The starting design is an antibody Fv whose heavy-chain loops rest against the strands and loops of its target, a lipocalin-like domain-containing protein from an Acidobacteriota bacterium. Nothing here is measured: every structure and every effect on binding is predicted.

Target sequence: MLAMSVVPSSVRAACTNHTGAGTWGFSTSGSIPAIGAVAATGIFTQDVSGKITGKQTRSLNGDIADETFTGTGTINPDCTGTATIQVFESGVLVRTTTLNVVYDDGGREARAVFTSLVLADGTSLPTIITFEARRVFPKKSD

Starting design: VH: QVQLQQPGAELVQPGTSVRLSCKASGYPFKYNNMHWVKQRPGQGLEWIGEILIEFRFINYNEKFKTKATLTVDKSSSTAYMQLSSLTSEDSAVYYCTRLSAPTGAFAYWGQGTLVTVSA VL: DIQMTQSPASLSASVGETVTITCRASGNIGNKLAWYQQKQGKSPQLLVYNADKLADGVPSRFSGSESGTQYSLKINSLQPEDFGSYYCQHNYELPWTFGSGTKLELK

Co-folded model of the target and the binder:
């Protein structure tokens, strides 16, 4: 394994917690099979510790609601990660979701699938929901 | 705090229908699904179904799918269960109940309504 | 549908004794099992959730456990207020089902 070359390598850096830090625009789409089709769009910030805050407008079978959310994310060196999100309507917790995330395009984009959705009362619902996000303010190379 | 109020008893005729009520208070009704449970001596407890109140979506136990109809009135925070074509097999105590988020189990129960189907 | 086989159907015991009630699931339910106590003429009350977690306000003499598809509720040092009926219930998948119950009576 030859890692001792003095020639600068154009190695893409492994992902770190900084990979997720910033302001992101996103959309979700899919369904909750027991209930119906869902879509959402919104904006969030994530800090270097992985703390997430944001807001979204969601449609569930055409029923529109504005929601806020908070959460945490973890990013692995291979640019995979997880997130846990608490979602609120009018300040009331309405659900908790988890996601498996992949960061790509030099950390300017993220994709995910929901891995769980638990309602405020503890009811767990299966989901088929995907998530795509892009940085609102793309960074130049650091 | 969390309260689920049910009338204590209903005396009904065979072949008729009855609508049981469950008035909720002390929590956000819209975001907490309501469940119904039947209890007869000798048969124990049977889960009838749930209504996902925000979505007005209902999951029935197949055994009760043609017997019970679950509805809600969001403005009065009241859940309803209508039992149709009553027979003596429908004589039982009927509970409304809901989950708690920490437990995922039935932490809150109404006092139950005793339905008696007279001959 | 997953069925819960509960035993014994009835049990006589004295204050101060230790008793165990069991339920067996007909399929894998993991830890998605709850225990309820029902006193004569009252609504069920949650005792145990997730197989081994005590609900708020439940005395530590109650404990739940699991082994494979078998689940147990143990009551150490029975008190007079512990007599009544006990039910297990799985919340793994719909439809949720209850065990047939165990009536715990004073000997």

Binder residues carry H: or L: for the heavy or light chain, and unprefixed residues belong to the target. Numbering runs sequentially along each chain.

In CDR-H1, H:Tyr31 hydrogen-bonds to Glu89 and lies against Val92 and Val94, while H:Asn33 hydrogen-bonds to Asp121 and Thr123. H:Asn32 touches Asp121, as do H:Leu99 and H:Ala101 of CDR-H3. In CDR-H2, H:Leu52, H:Phe55 and H:Phe57 cover the nonpolar Ala34, Ile35, Leu60 and Leu125, and H:Glu54 pairs with Arg58 near Glu89.

H:E54Y is worth a look, because it improves predicted binding. The glutamate forms a salt bridge with Arg58, but at the price of placing a negative charge beside Glu89. Tyrosine hydrogen-bonds to Arg58 and Glu67 and rests against Arg58, Glu89 and Val94, while H:Lys30 gains a salt bridge to Glu89. Relief of repulsion and broader packing probably both help. This mutant becomes the reference, the best design so far, on which the next mutant is built and against which it is judged.

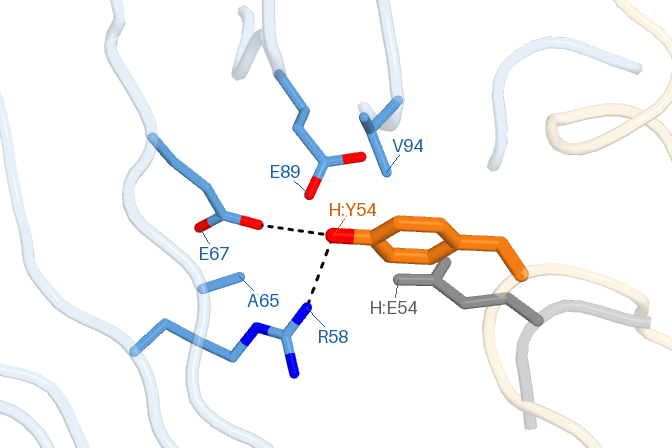
H:E54Y among Arg58, Glu67, Glu89 and Val94, with the old side chain gray, the new one orange and target residues blue. Only one of the repeated predictions is pictured each time, with dashes for its possible hydrogen bonds; a bond that most other predictions lack is treated as absent in the text.

With H:S100N in place, the binder is predicted to underperform the reference. The serine only grazes Asp121, and the mutant cannot be placed reliably on the target. The larger amide may disturb CDR-H3, but the contacts do not establish a cause. Serine stays.

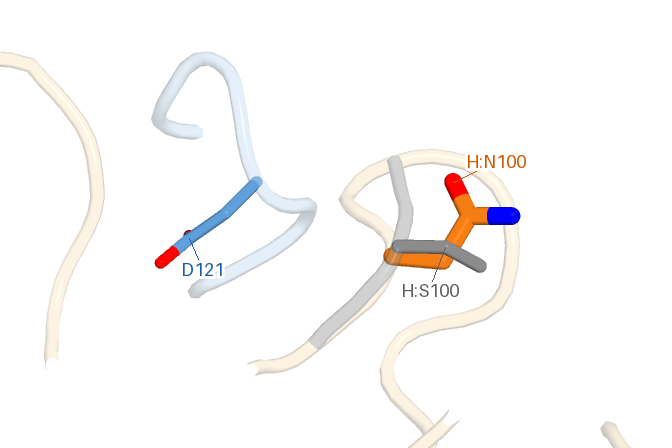
H:S100N near Asp121, overlaid on the earlier design's pose.

Incorporating H:R56K is expected to boost affinity. Both side chains form a salt bridge with Asp63, but lysine also packs against it. Elsewhere, H:Leu52 loses contact with Leu125. The slimmer lysine may fit this spot more closely than arginine's broad guanidinium group, and it joins the reference.

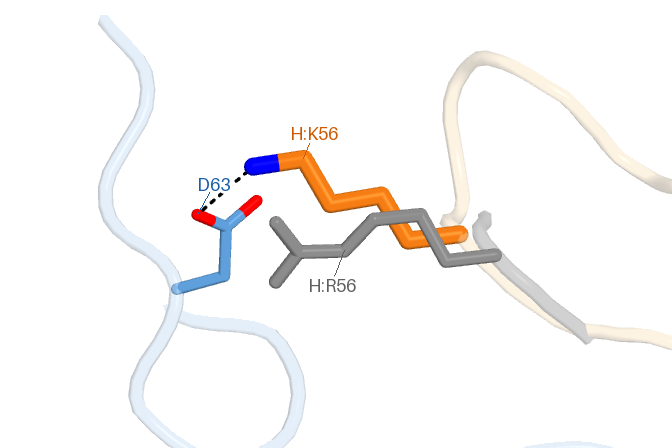
H:R56K beside Asp63.

With H:Y31L/N33L, the binder may well bind far less avidly, according to the prediction. In the reference, H:Tyr31 hydrogen-bonds to Glu89, and H:Asn33 to Asp121 and Thr123. Leucine side chains cannot form hydrogen bonds, and no dependable pose emerges. Lost polar contacts are a plausible cause, though the two substitutions cannot be judged separately. Neither is kept.

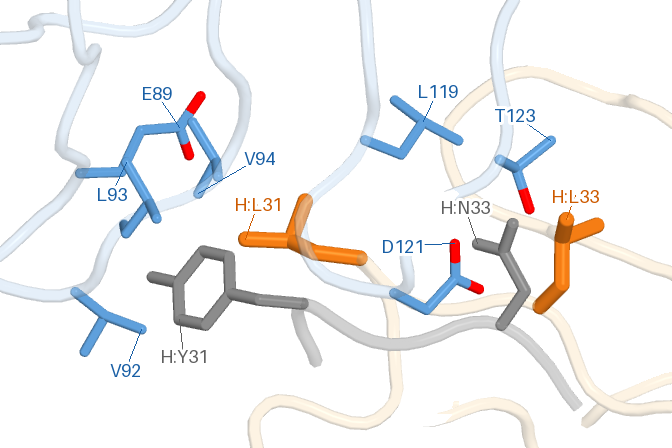
H:Y31L/N33L with Glu89, Val92, Val94, Asp121 and Thr123.

As for H:F55I, predicted binding suffers badly. Phenylalanine touches Ile35, Leu60, Leu119 and Leu125, and isoleucine reaches only the first three. The binder also shifts: H:Pro28 leaves Val92, H:Asn33 loses its packing and backbone hydrogen bond with Asp121, and H:Glu50 approaches the like charge of that aspartate. Hydrophobicity alone seems insufficient, perhaps because the flat ring helps set the whole pose. The reference keeps phenylalanine.

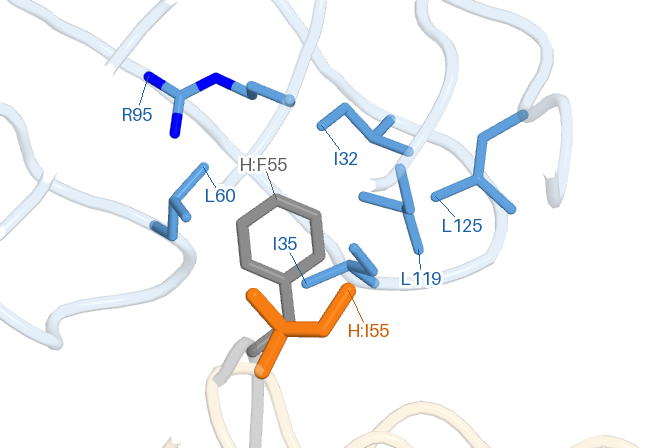
H:F55I with Ile35, Leu60, Leu119 and Leu125.

H:N32K/L52V/L99I deserves attention, because it greatly impairs modelled binding. Beforehand, H:Asn32 brushes Ala120 and Asp121, H:Leu52 rests on Ile35, and H:Leu99 on Asp121. The mutant's placement is too uncertain to read. Valine and isoleucine branch closer to the backbone than leucine and may fit poorly, but the lysine could equally be responsible. All three are dropped.

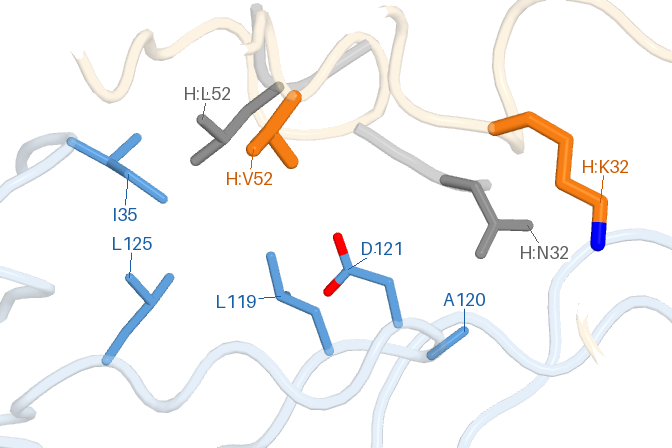
H:N32K/L52V with Ile35, Leu119, Ala120 and Asp121.

With H:N32Y/N33P in place, the binder outperforms the reference in the prediction. H:Tyr32 lies against Ala120 and Asp121, which asparagine hardly reaches. H:Pro33 gives up the hydrogen bonds to Asp121 and Thr123 and packs against Leu119 and Asp121. Added surface contact may outweigh the lost bonds, although this pair alone cannot show which substitution matters. Both are carried forward.

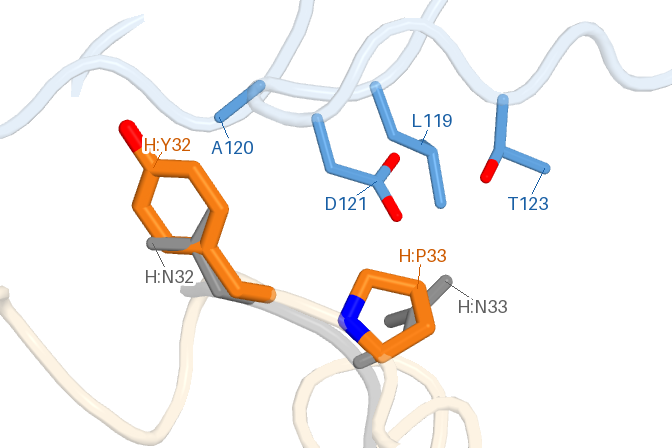
H:N32Y/N33P with Leu119, Ala120, Asp121 and Thr123.

Incorporating H:P28I/Y31W/F57M is predicted to reduce affinity sharply. It alters three contacts at once: H:Pro28 with Val92, H:Tyr31 with Glu89, Val92 and Val94, and H:Phe57 with Ala34 and Ile35. The mutant has no trustworthy pose, so the missing tyrosine hydroxyl and the loss of two rigid rings remain only candidate explanations. The reference stands.

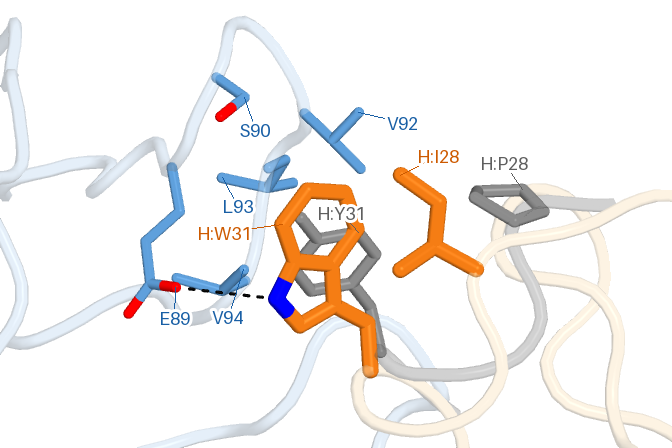
H:P28I/Y31W with Glu89, Ser90, Val92 and Val94.

With H:L99R, the modelled binder may well bind about as before. Arginine preserves the contact with Asp121 and adds a hydrogen bond to Thr123, without the salt bridge one might expect. H:Ala101 loses a backbone hydrogen bond with Asp121, H:Tyr54 trades packing for a hydrogen bond at Glu89, and H:Phe55 reaches Leu125. Gains and losses appear to cancel, and leucine stays.

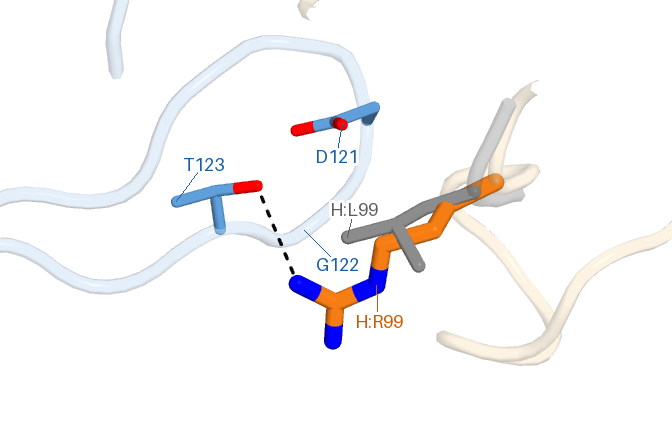
H:L99R with Asp121, Gly122 and Thr123.

In the case of H:Y32F/K56R, computed binding suffers. H:Phe32 still covers Ala120 and Asp121, while H:Arg56 keeps the salt bridge to Asp63 but not the packing. Also lost are the H:Lys30 salt bridge to Glu89, the H:Leu52 contact with Leu119 and the H:Ala101 backbone bond. The result agrees with the earlier preference for lysine over arginine, so it does not show that the H:Tyr32 hydroxyl matters. Neither substitution is retained.

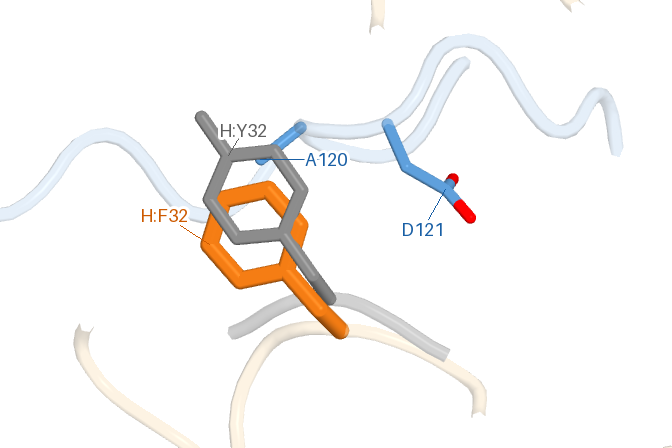
H:Y32F with Ala120 and Asp121.

H:P33N is worth examining, because it leaves predicted binding essentially where it is. The restored asparagine hydrogen-bonds to Asp121 through both backbone and side chain, while contacts from this position and H:Leu52 to Leu119 disappear. This reversion separates the earlier pair: since proline is dispensable, H:Tyr32 probably supplies most of that gain. The reference keeps proline.

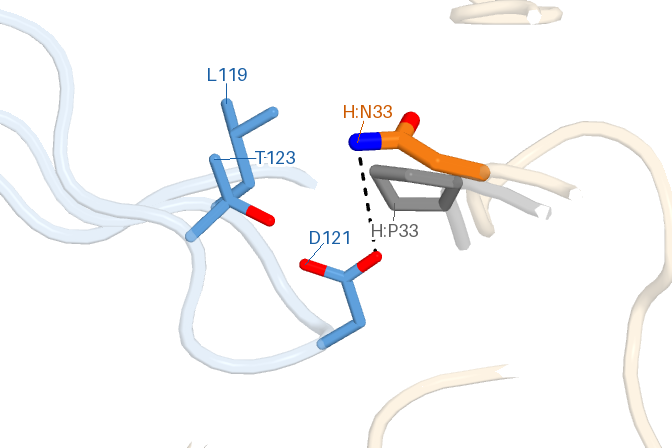
H:P33N with Leu119, Asp121 and Thr123.

With H:K56Y in place, the binder is predicted to roughly match the reference. Tyrosine makes no lasting target contact, so the Asp63 salt bridge goes, along with the H:Lys30 salt bridge and the H:Ala101 backbone bond. H:Tyr54 gains a hydrogen bond to Glu89 and H:Phe55 touches Leu125, which may compensate. The contacts do not fully explain the tie, but charge pairing with Asp63 looks optional. Lysine stays.

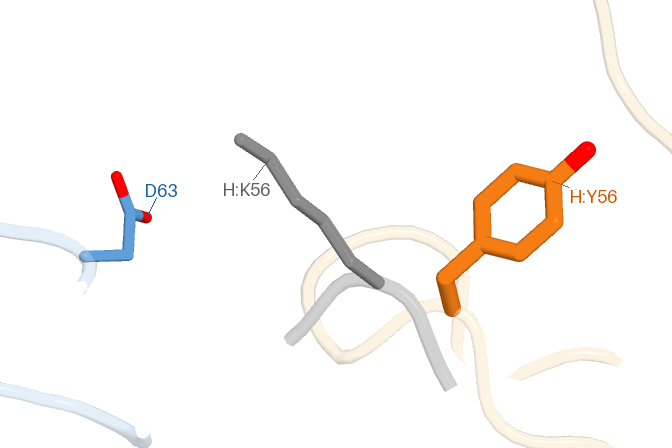
H:K56Y beside Asp63.

Incorporating H:F55Y/F57H/A107K is expected to raise affinity. H:Tyr55 retains the ring contacts with Ile35, Leu60 and Leu119 and adds hydrogen bonds to Arg95 and the Val94 backbone. H:His57 stays against Ile35 and, giving up packing with Ala34, hydrogen-bonds to the backbone of both. H:Asn59 also bonds to the Ala34 backbone, while H:Pro28 leaves Val92, and H:Pro33 and H:Leu52 leave Leu119. Neither H:Ala107 nor H:Lys107 steadily touches the target. The polar rings are therefore the likelier contributors, though no substitution is tested alone. All three enter the reference.

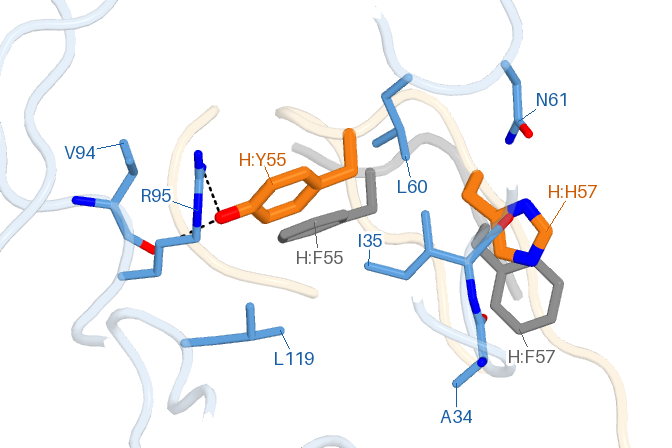
H:F55Y/F57H with Ala34, Ile35, Leu60, Val94, Arg95 and Leu119.

With H:Y31W, the prediction is that the binder may well bind much less avidly. Tryptophan still covers Glu89, Val92 and Val94, and even reaches Ser90, but the hydrogen bond to Glu89 is gone. H:Lys30 also loses its salt bridge there, and H:Leu52 parts from Ile35. A larger ring apparently cannot make up for depriving a carboxylate of two polar partners. This substitution could also account for the earlier triple mutant containing it. Tyrosine stays.

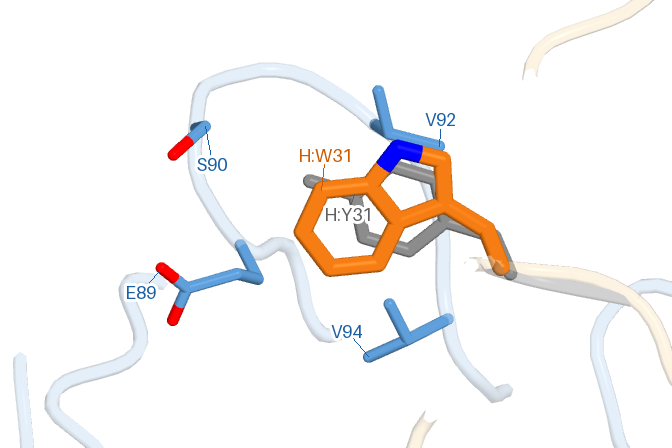
H:Y31W with Glu89, Ser90, Val92 and Val94.

On the matter of H:P33V/Y55D, predicted binding suffers severely. Valine replaces the proline touching Asp121, aspartate replaces the ring spanning Ile35, Leu60 and Leu119, and no convincing pose results. Burying a charge against nonpolar side chains is costly, so aspartate is the stronger suspect, although valine is not cleared. Both are discarded.

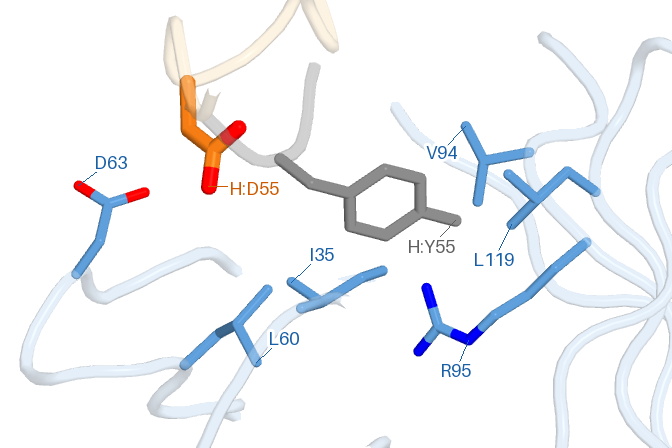
H:Y55D overlaid on the earlier design's pose, with Ile35, Leu60, Asp63, Arg95 and Leu119.

L:K32T merits a look, because it hardly moves computed binding. This CDR-L1 lysine only skims Ser124, and the shorter threonine makes no persistent contact. The position seems too peripheral for the change to matter, and the reference is unchanged.

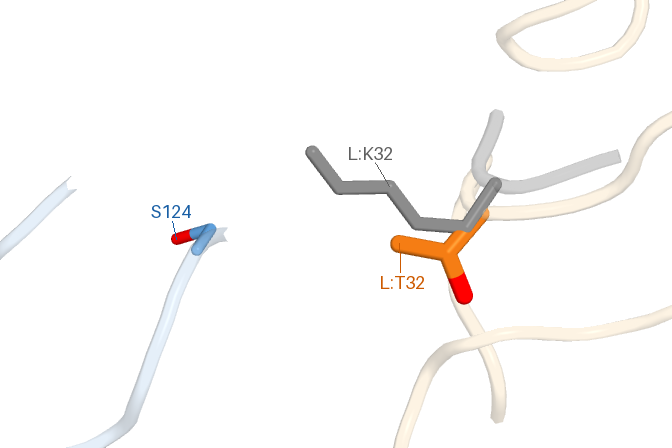
L:K32T near Ser124.

The best design overall carries H:N32Y/N33P/E54Y/F55Y/R56K/F57H/A107K and the original light chain. It is predicted to bind far better than the starting design, and its interface is modelled with confidence.

Final design: VH: QVQLQQPGAELVQPGTSVRLSCKASGYPFKYYPMHWVKQRPGQGLEWIGEILIYYKHINYNEKFKTKATLTVDKSSSTAYMQLSSLTSEDSAVYYCTRLSAPTGAFKYWGQGTLVTVSA VL: DIQMTQSPASLSASVGETVTITCRASGNIGNKLAWYQQKQGKSPQLLVYNADKLADGVPSRFSGSESGTQYSLKINSLQPEDFGSYYCQHNYELPWTFGSGTKLELK

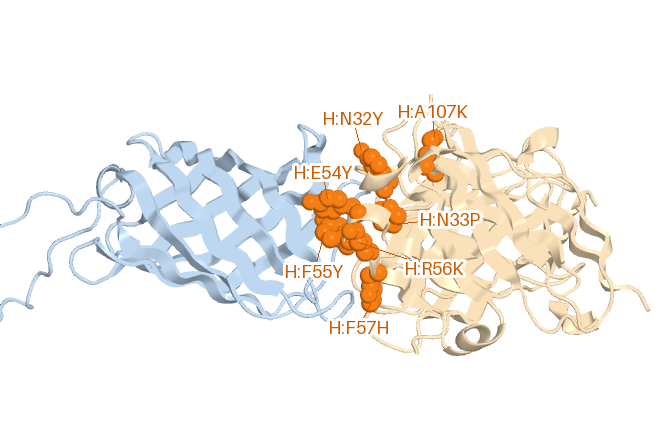
The final complex, with the target pale blue, the binder pale orange and side chains that differ from the start as orange spheres.

For this target, the predictions favor an interface carried by CDR-H1 and CDR-H2, with aromatic side chains that often hydrogen-bond as well as pack. Around Glu89, Val92 and Val94, that means H:Tyr31 and a neutral H:Tyr54, supported by the positive charge of H:Lys30. The patch of Ile35, Leu60 and Leu119 suits the ring of H:Tyr55, with H:Leu52 alongside and H:His57 and H:Asn59 bonding to nearby target backbone. The Asp121 loop suits the ring of H:Tyr32, backed by H:Leu99 and the H:Ala101 backbone.

There is predicted latitude for asparagine in place of H:Pro33, tyrosine for H:Lys56, arginine for H:Leu99 and threonine for L:Lys32. The predictions argue against an acid in place of H:Tyr54, tryptophan for H:Tyr31, loss of the ring at H:Tyr55, arginine for H:Lys56 and asparagine for H:Ser100.